Q: The target is a bacterial transcriptional repressor, with this sequence: MGVTSKRDAMVQGMREAGLKMTPQRLAIVGELADDPTHPTAQELYDRLQPAMPTMSFATVYNTLSALAEAGLVTPRALTTGGTRFDPNVVPHDHAVCDVCGVVTDIRRVDTPPVSVPDGFVIRAVERVYRGLCARCATA

The binder is a nanobody that starts as: QLQLVESGGGLVQAGGSMRLSCAASGSFSNSIDGWHRQAPGKQRELVAAIIDDNSYEDDSVKGRFTISRDNTKNTVYLQMNSLKVEDTAVYYCARAVLGGGSKPYWGQGTQVTVSS

Predicted complex (target, then binder):
Amino acid sequence: MGVTSKRDAMVQGMREAGLKMTPQRLAIVGELADDPTHPTAQELYDRLQPAMPTMSFATVYNTLSALAEAGLVTPRALTTGGTRFDPNVVPHDHAVCDVCGVVTDIRRVDTPPVSVPDGFVIRAVERVYRGLCARCATA
Amino acid sequence: QLQLVESGGGLVQAGGSMRLSCAASGSFSNSIDGWHRQAPGKQRELVAAIIDDNSYEDDSVKGRFTISRDNTKNTVYLQMNSLKVEDTAVYYCARAVLGGGSKPYWGQGTQVTVSS
Repeated sequence: MGVTSKRDAMVQGMREAGLKMTPQRLAIVGELADDPTHPTAQELYDRLQPAMPTMSFATVYNTLSALAEAGLVTPRALTTGGTRFDPNVVPHDHAVCDVCGVVTDIRRVDTPPVSVPDGFVIRAVERVYRGLCARCATA
Repeated sequence: QLQLVESGGGLVQAGGSMRLSCAASGSFSNSIDGWHRQAPGKQRELVAAIIDDNSYEDDSVKGRFTISRDNTKNTVYLQMNSLKVEDTAVYYCARAVLGGGSKPYWGQGTQVTVSS
């Protein structure tokens, strides 16, 4: 099995999920797939406008929603200012700077199991570490 | 330093055909390539774009214009058929490398003039 870029893997996932391939959707995926900062729909829209001036915000948002429904990105509520879209499908955690809002992926390490109420089934675990990035800690 | 060089423009009669070419000095695998046009006194508008094997043509030219790309020559084409006087404009090719800030590189433009 050969090495596949994150962009190419996401495009292949779109095909497997039956999503239509449009130039707009491919541009969104090309900008998103390797982005470690987990952009909002507005941030992606602003970045893509110079490359594709006819791109609408609705197209960006609807594409991100379709990708999320297909499991190709994960919507996250990490910062104020709206939903962020995480293209990293490998389990991981996040660090969020309380001052500048920068989001960084953290390698997930094993933690002890937690006790849950009787009958509760854990389907996902999300951990967020809040504090200061190096830049903001030295300011 | 990406350079884009357009060729193929000129004078053509309405109903005629013309093919524009855009040769790029560099190759990128994650890029959007497009053709824009600017008629006198109007703003530049996207005419067609291509990424991988997927293309977009604006509704005003759909069915008449086709964008394509030859990766071995690093060249993007715009085939223009059934030309109308309102297609008269300067045509610019553009390339944006995705994931790198998305600012397009532009060619210098080629004039297309459609006479009645």

Where is the site?

A: It spans the target's helical residues R7, P23, L26, A27, G30, E31, R47, L48, P50 and A51, and loop residues M21, T22, M52, P53 and T54. Each chain is numbered sequentially, without an antibody scheme. All structures and binding effects here are computed, and none comes from experiment.

Q: What does P to I at position 104, in the binder's CDR3, do?

A: Predicted affinity is far higher. The starting design has no reliable binding pose, whereas this candidate rests I104 against target P50 and A51. Isoleucine may suit that nonpolar patch, and removing proline may also free the backbone. The candidate becomes the reference, the best design so far, on which further substitutions are made and judged.

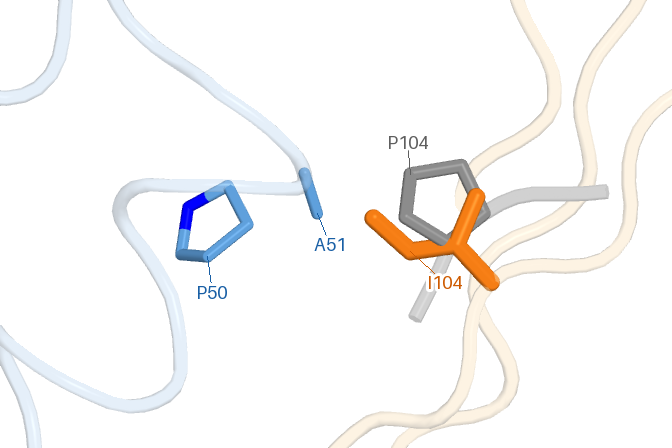
P to I at position 104 beside target P50 and A51, with the old side chain gray, the new one orange and target residues blue. Throughout, dashed lines are the polar contacts of just the one model drawn; the discussion ignores those that don't recur across predictions.

Q: What about I to P at position 32 in CDR1, with G to H at position 101 in CDR3?

A: The pair brings a large predicted loss and is dropped. In the reference, I32 lies against target A27 and M52, and the G101 backbone hydrogen-bonds to target E31. The candidate cannot be placed reliably. Gaining proline and losing glycine both restrict a backbone, so either could distort its loop.

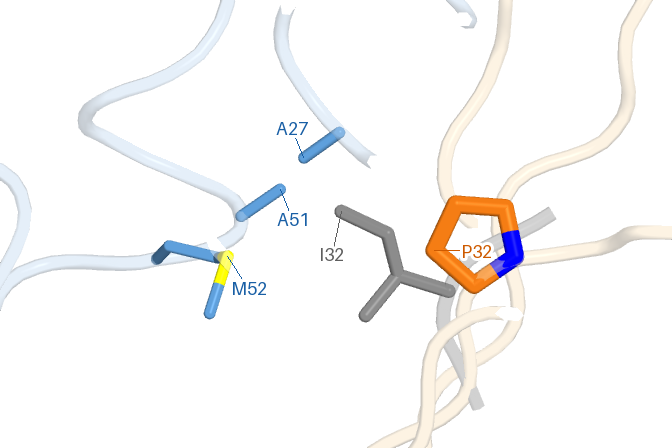
I to P at position 32, overlaid on the reference pose near target A27, A51 and M52.

Q: And I to M at position 51 in CDR2, with G to H at position 100 in CDR3?

A: This candidate is predicted to bind worse, so the reference stays. Binder I51 touches target P23 and L26, but methionine keeps only L26. Binder G100 grazes target E31 and R47, while histidine finds no lasting partner. Although binder A96 gains contact with target A51, the backbones of G101 and S102 lose their hydrogen bonds to target E31, suggesting that CDR3 shifts.

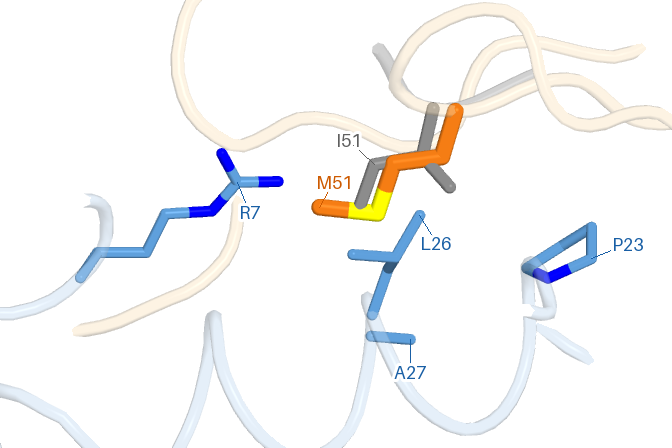
I to M at position 51, with target R7, P23, L26 and A27.

Q: How does S to M at position 55 in CDR2 fare with L to F at position 98 in CDR3?

A: Predicted affinity decreases sharply, and neither is kept. Binder S55 only brushes target P23, while L98 nestles against target A27 and G30. No dependable pose emerges afterward. An aromatic ring may fit poorly so close to the helix, though its effect is not isolated.

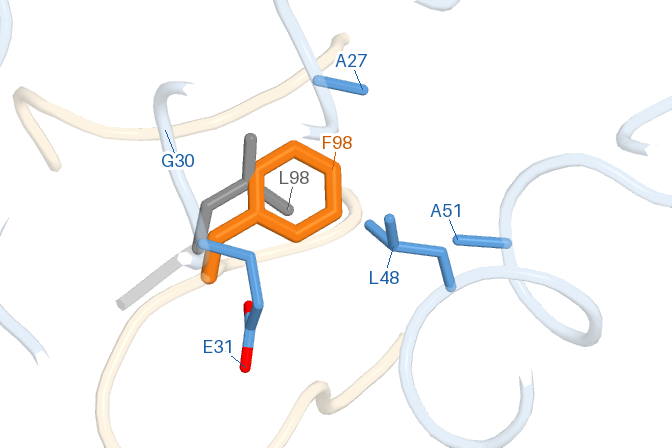
L to F at position 98, with target A27, G30, E31, L48 and A51.

Q: Suppose L to F at position 98 comes with Y to F at position 56, in CDR2?

A: Predicted affinity is again far lower, leaving the reference in place. Binder Y56 lightly touches target P23, Q24 and T54 beforehand, and the candidate's pose is uncertain. Suspicion falls on the shared F98, but losing the tyrosine hydroxyl could contribute.

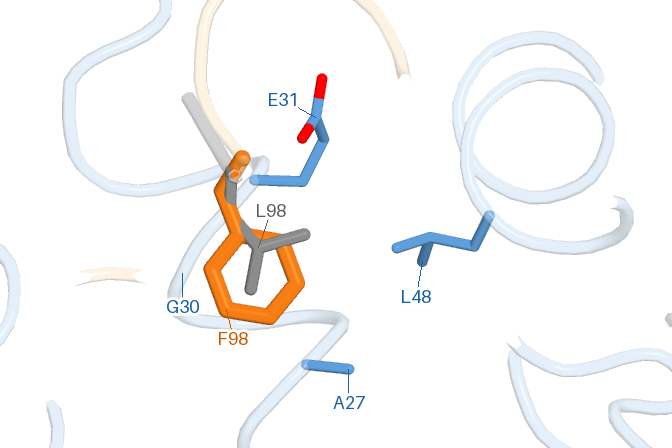
L to F at position 98, with target A27, G30, E31 and L48.

Q: What happens with just G to A at position 99, in CDR3?

A: It is expected to reduce affinity greatly, so glycine stays. The G99 backbone hydrogen-bonds to target E31, and one added methyl group leaves no convincing pose. The loop probably needs a backbone shape that glycine adopts easily, or lacks room for a side chain.

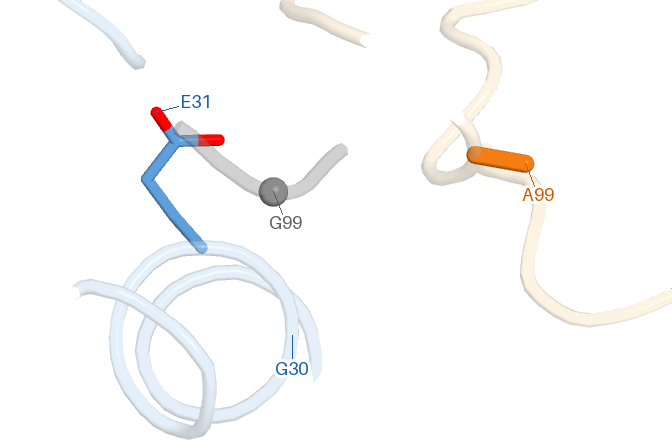
G to A at position 99, overlaid on the reference pose beside target G30 and E31.

Q: What of S to V at position 31 with I to L at position 32, both in CDR1?

A: Predicted affinity increases, and both enter the reference. Binder position 31 has no persistent target contact before or after. I32 touches target A27 and M52, whereas L32 touches only M52. Leucine's shape may suit that methionine, but the contacts do not explain the gain or show which substitution supplies it.

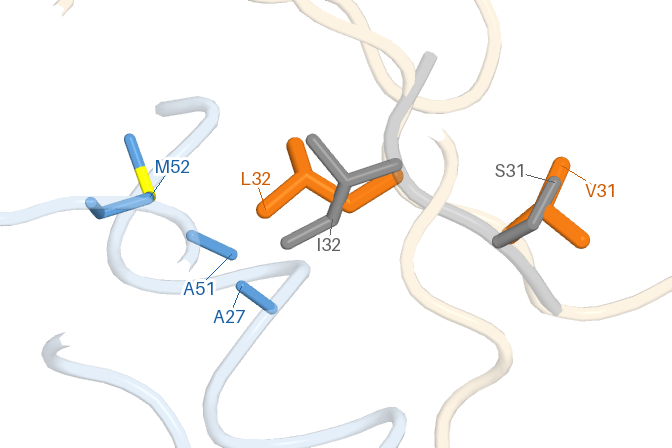
S to V at position 31 and I to L at position 32, with target A27, A51 and M52.

Q: How about D to S at position 52 in CDR2, with L to D at position 98?

A: The candidate is predicted to bind far worse and is set aside. Binder D52 forms a salt bridge with target R7, and L98 covers target A27 and G30. With both replaced, the pose is unresolved. Serine lacks the charge for that bridge, and aspartate is costly to bury on a nonpolar surface, so both may hurt.

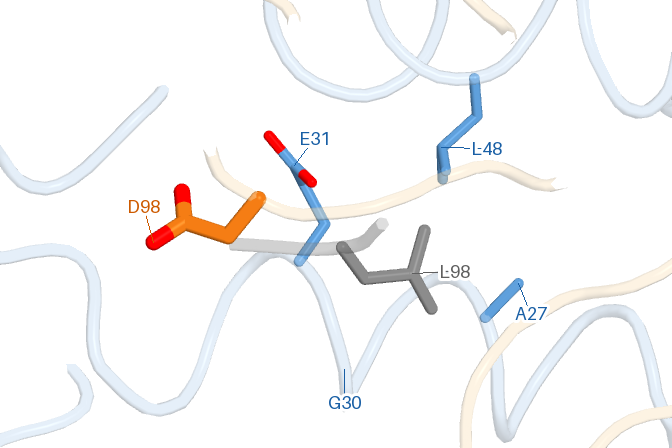
L to D at position 98, overlaid on the reference pose near target A27, G30, E31 and L48.

Q: And L to S at position 32, with Y to H at position 56?

A: Predicted affinity is much lower, so the reference holds. Binder L32 meets target M52, but serine makes no stable contact. Histidine preserves Y56's packing against target P23 while losing the hydrogen bond that Y56 makes to target T54 in this reference. Binder I51 picks up target A27, apparently too little to compensate. Either lost contact could matter.

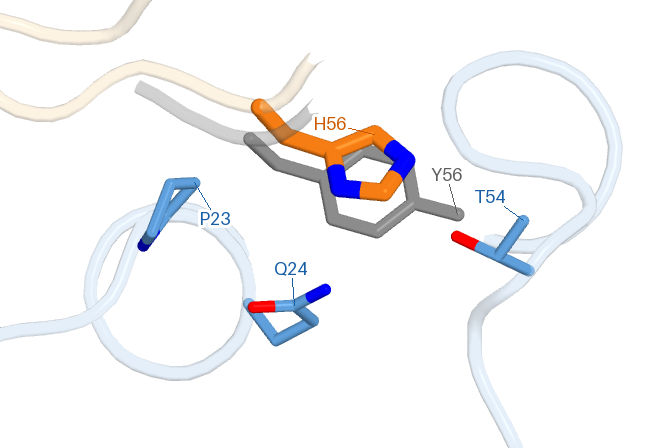
Y to H at position 56, with target P23, Q24 and T54.

Q: What follows from L to N at position 98 and S to Q at position 102, both in CDR3?

A: A large predicted loss follows, and neither carries forward. In the reference, L98 sits on target A27 and G30, while S102 hydrogen-bonds through its backbone to target E31 and also bonds to the backbone of target R47. The candidate has no trustworthy pose. Asparagine may be too polar for leucine's place, or glutamine too long for serine's.

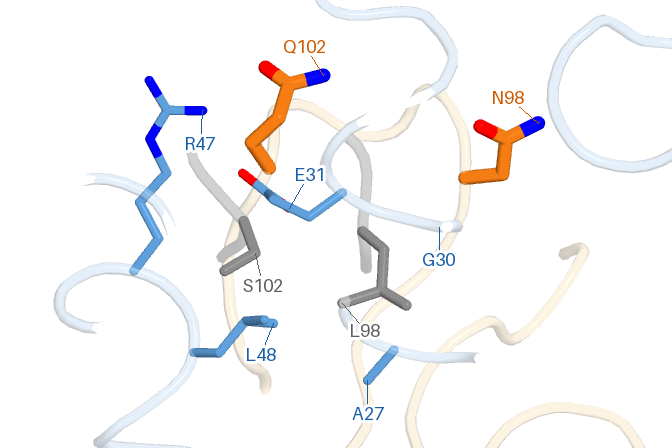
L to N at position 98 and S to Q at position 102, overlaid on the reference pose with target A27, G30, E31, R47 and L48.

Q: What if L to N at position 98 accompanies D to M at position 52?

A: Predicted affinity decreases steeply, and the reference is unchanged. The binder gives up both the charge that pairs with target R7 and the leucine over target A27 and G30, and it finds no clear pose. Every replacement of L98 so far accompanies a large predicted loss, which suggests leucine matters, although it is never changed alone.

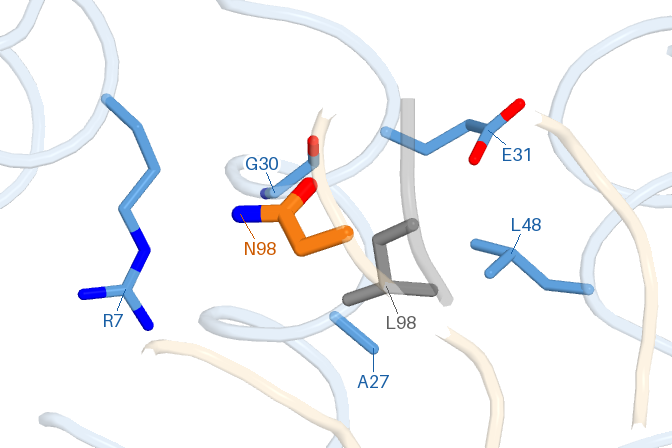
L to N at position 98, overlaid on the reference pose with target R7, A27, G30, E31 and L48.

Q: What does N to V at position 54, in CDR2, do alone?

A: Predicted affinity is about the same, so the reference keeps N54. Asparagine contacts target M21, P23 and L26, and valine retains these and adds T22. A wider footprint need not mean stronger predicted binding.

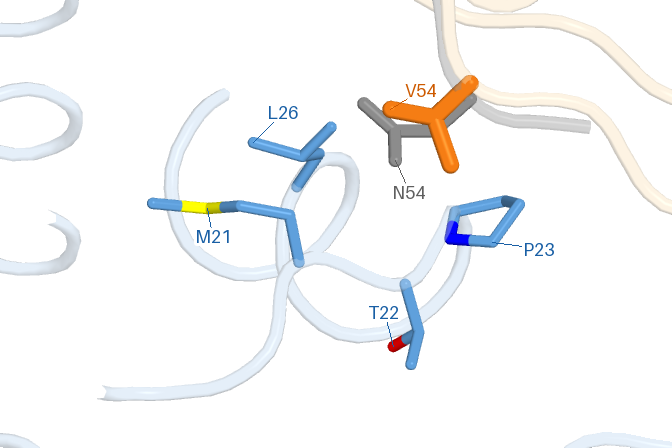
N to V at position 54, with target M21, T22, P23 and L26.

Q: How about N to L at position 30 in CDR1, with S to I at position 55?

A: These are expected to reduce affinity and are not adopted. Binder N30 touches target G30 and hydrogen-bonds to its backbone. Leucine keeps the contact and reaches target R7, but its side chain cannot make that bond. Binder position 55 skims target P23 either way. Elsewhere, Y56 gains target M52 and G100 forms a backbone-to-backbone hydrogen bond with target E31, while L98 loses target A27. The lost interactions may outweigh the new ones.

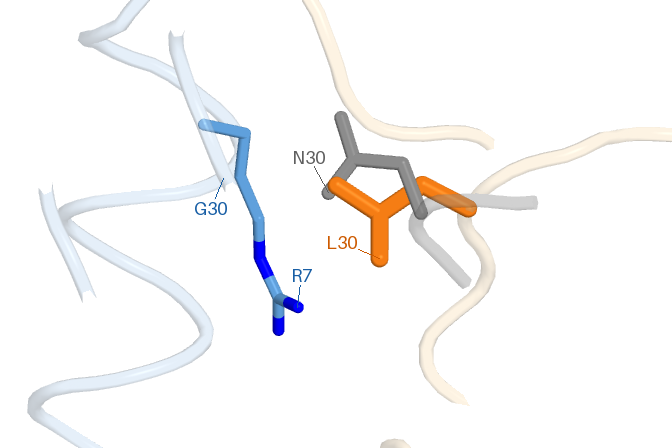
N to L at position 30, with target R7 and G30.

Q: And N to V at position 54 together with S to V at position 102?

A: This candidate is predicted to bind better and becomes the reference. V54 again adds target T22 to M21, P23 and L26. Binder position 102 trades its hydrogen bonds with target E31 and R47 for packing against E31, R47 and L48. Since V54 alone changes little, the gain probably comes from V102 or from the combination. Valine may suit the leucine and the hydrocarbon stretches of those charged side chains.

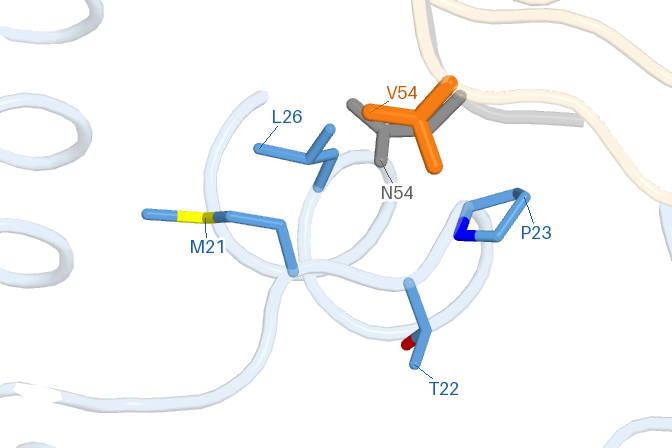
N to V at position 54, beside target M21, T22, P23 and L26.

Q: What about Y to K at position 56?

A: Predicted affinity is essentially unchanged, and Y56 stays. In this reference the tyrosine simply leans on target P23, and lysine does likewise, presumably through its carbon chain. An aromatic ring seems unnecessary here.

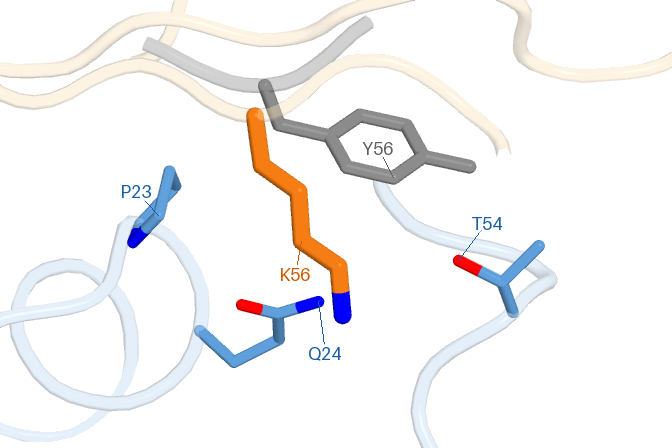
Y to K at position 56, with target P23, Q24 and T54.

Q: And G to D at position 99?

A: Predicted affinity is far lower, so G99 remains. Glycine's backbone bonds to target E31, whereas the aspartate candidate has no well-defined pose. Charge repulsion is possible, but neutral alanine also brings a large predicted loss, so losing glycine is the simpler explanation.

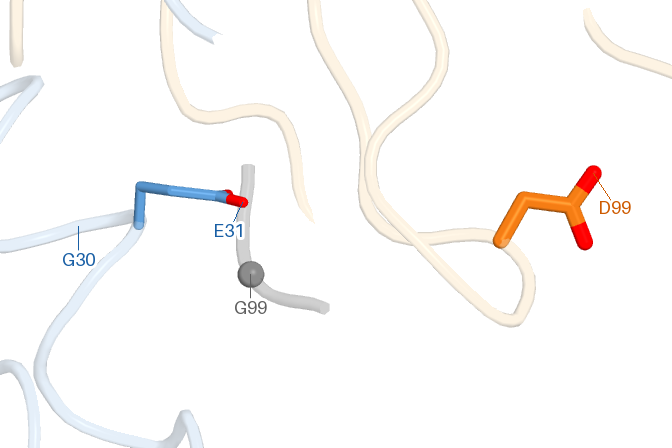
G to D at position 99, overlaid on the reference pose beside target G30 and E31.

Q: Which design ranks highest overall?

A: The current reference, which is predicted to bind far better than the start and has a confidently modelled interface. It carries S to V at position 31, I to L at position 32, N to V at position 54, S to V at position 102 and P to I at position 104.

Its sequence is: QLQLVESGGGLVQAGGSMRLSCAASGSFSNVLDGWHRQAPGKQRELVAAIIDDVSYEDDSVKGRFTISRDNTKNTVYLQMNSLKVEDTAVYYCARAVLGGGVKIYWGQGTQVTVSS

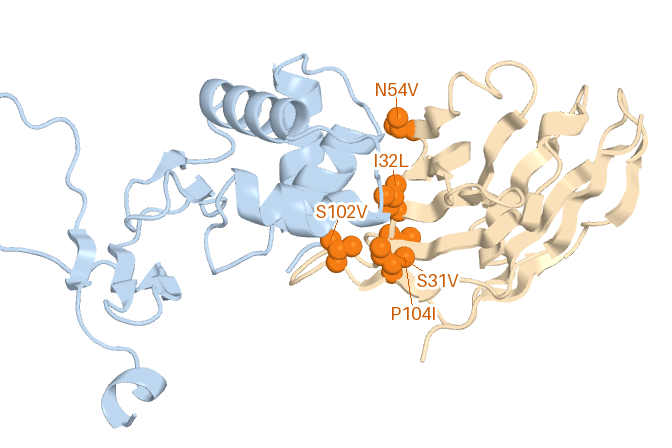
The whole final complex, with the target pale blue, the binder pale orange and side chains that differ from the start as orange spheres.

Q: What does this target want from a binder?

A: The predictions favor a CDR3 that combines aliphatic side chains with glycines: L98 on target A27 and G30, V102 on target E31, R47 and L48, and I104 on target P50 and A51, with the G99 and G101 backbones bonding to target E31.

Further nonpolar contacts come from binder L32 on target M52, framework L46 on target M52 and P53, and I51 and V54 around target P23 and L26. The favored design also keeps binder D52 paired with target R7, and binder N30 bonded to the backbone of target G30. Position 54 accepts asparagine or valine, and position 56 tyrosine or lysine.

The predictions argue most directly against proline at binder position 104 and a side chain at 99. From paired substitutions, and so less certainly, they also disfavor aromatic or polar residues at 98, proline or serine at 32, histidine at 100 or 101, and giving up the polar contacts of N30 or D52.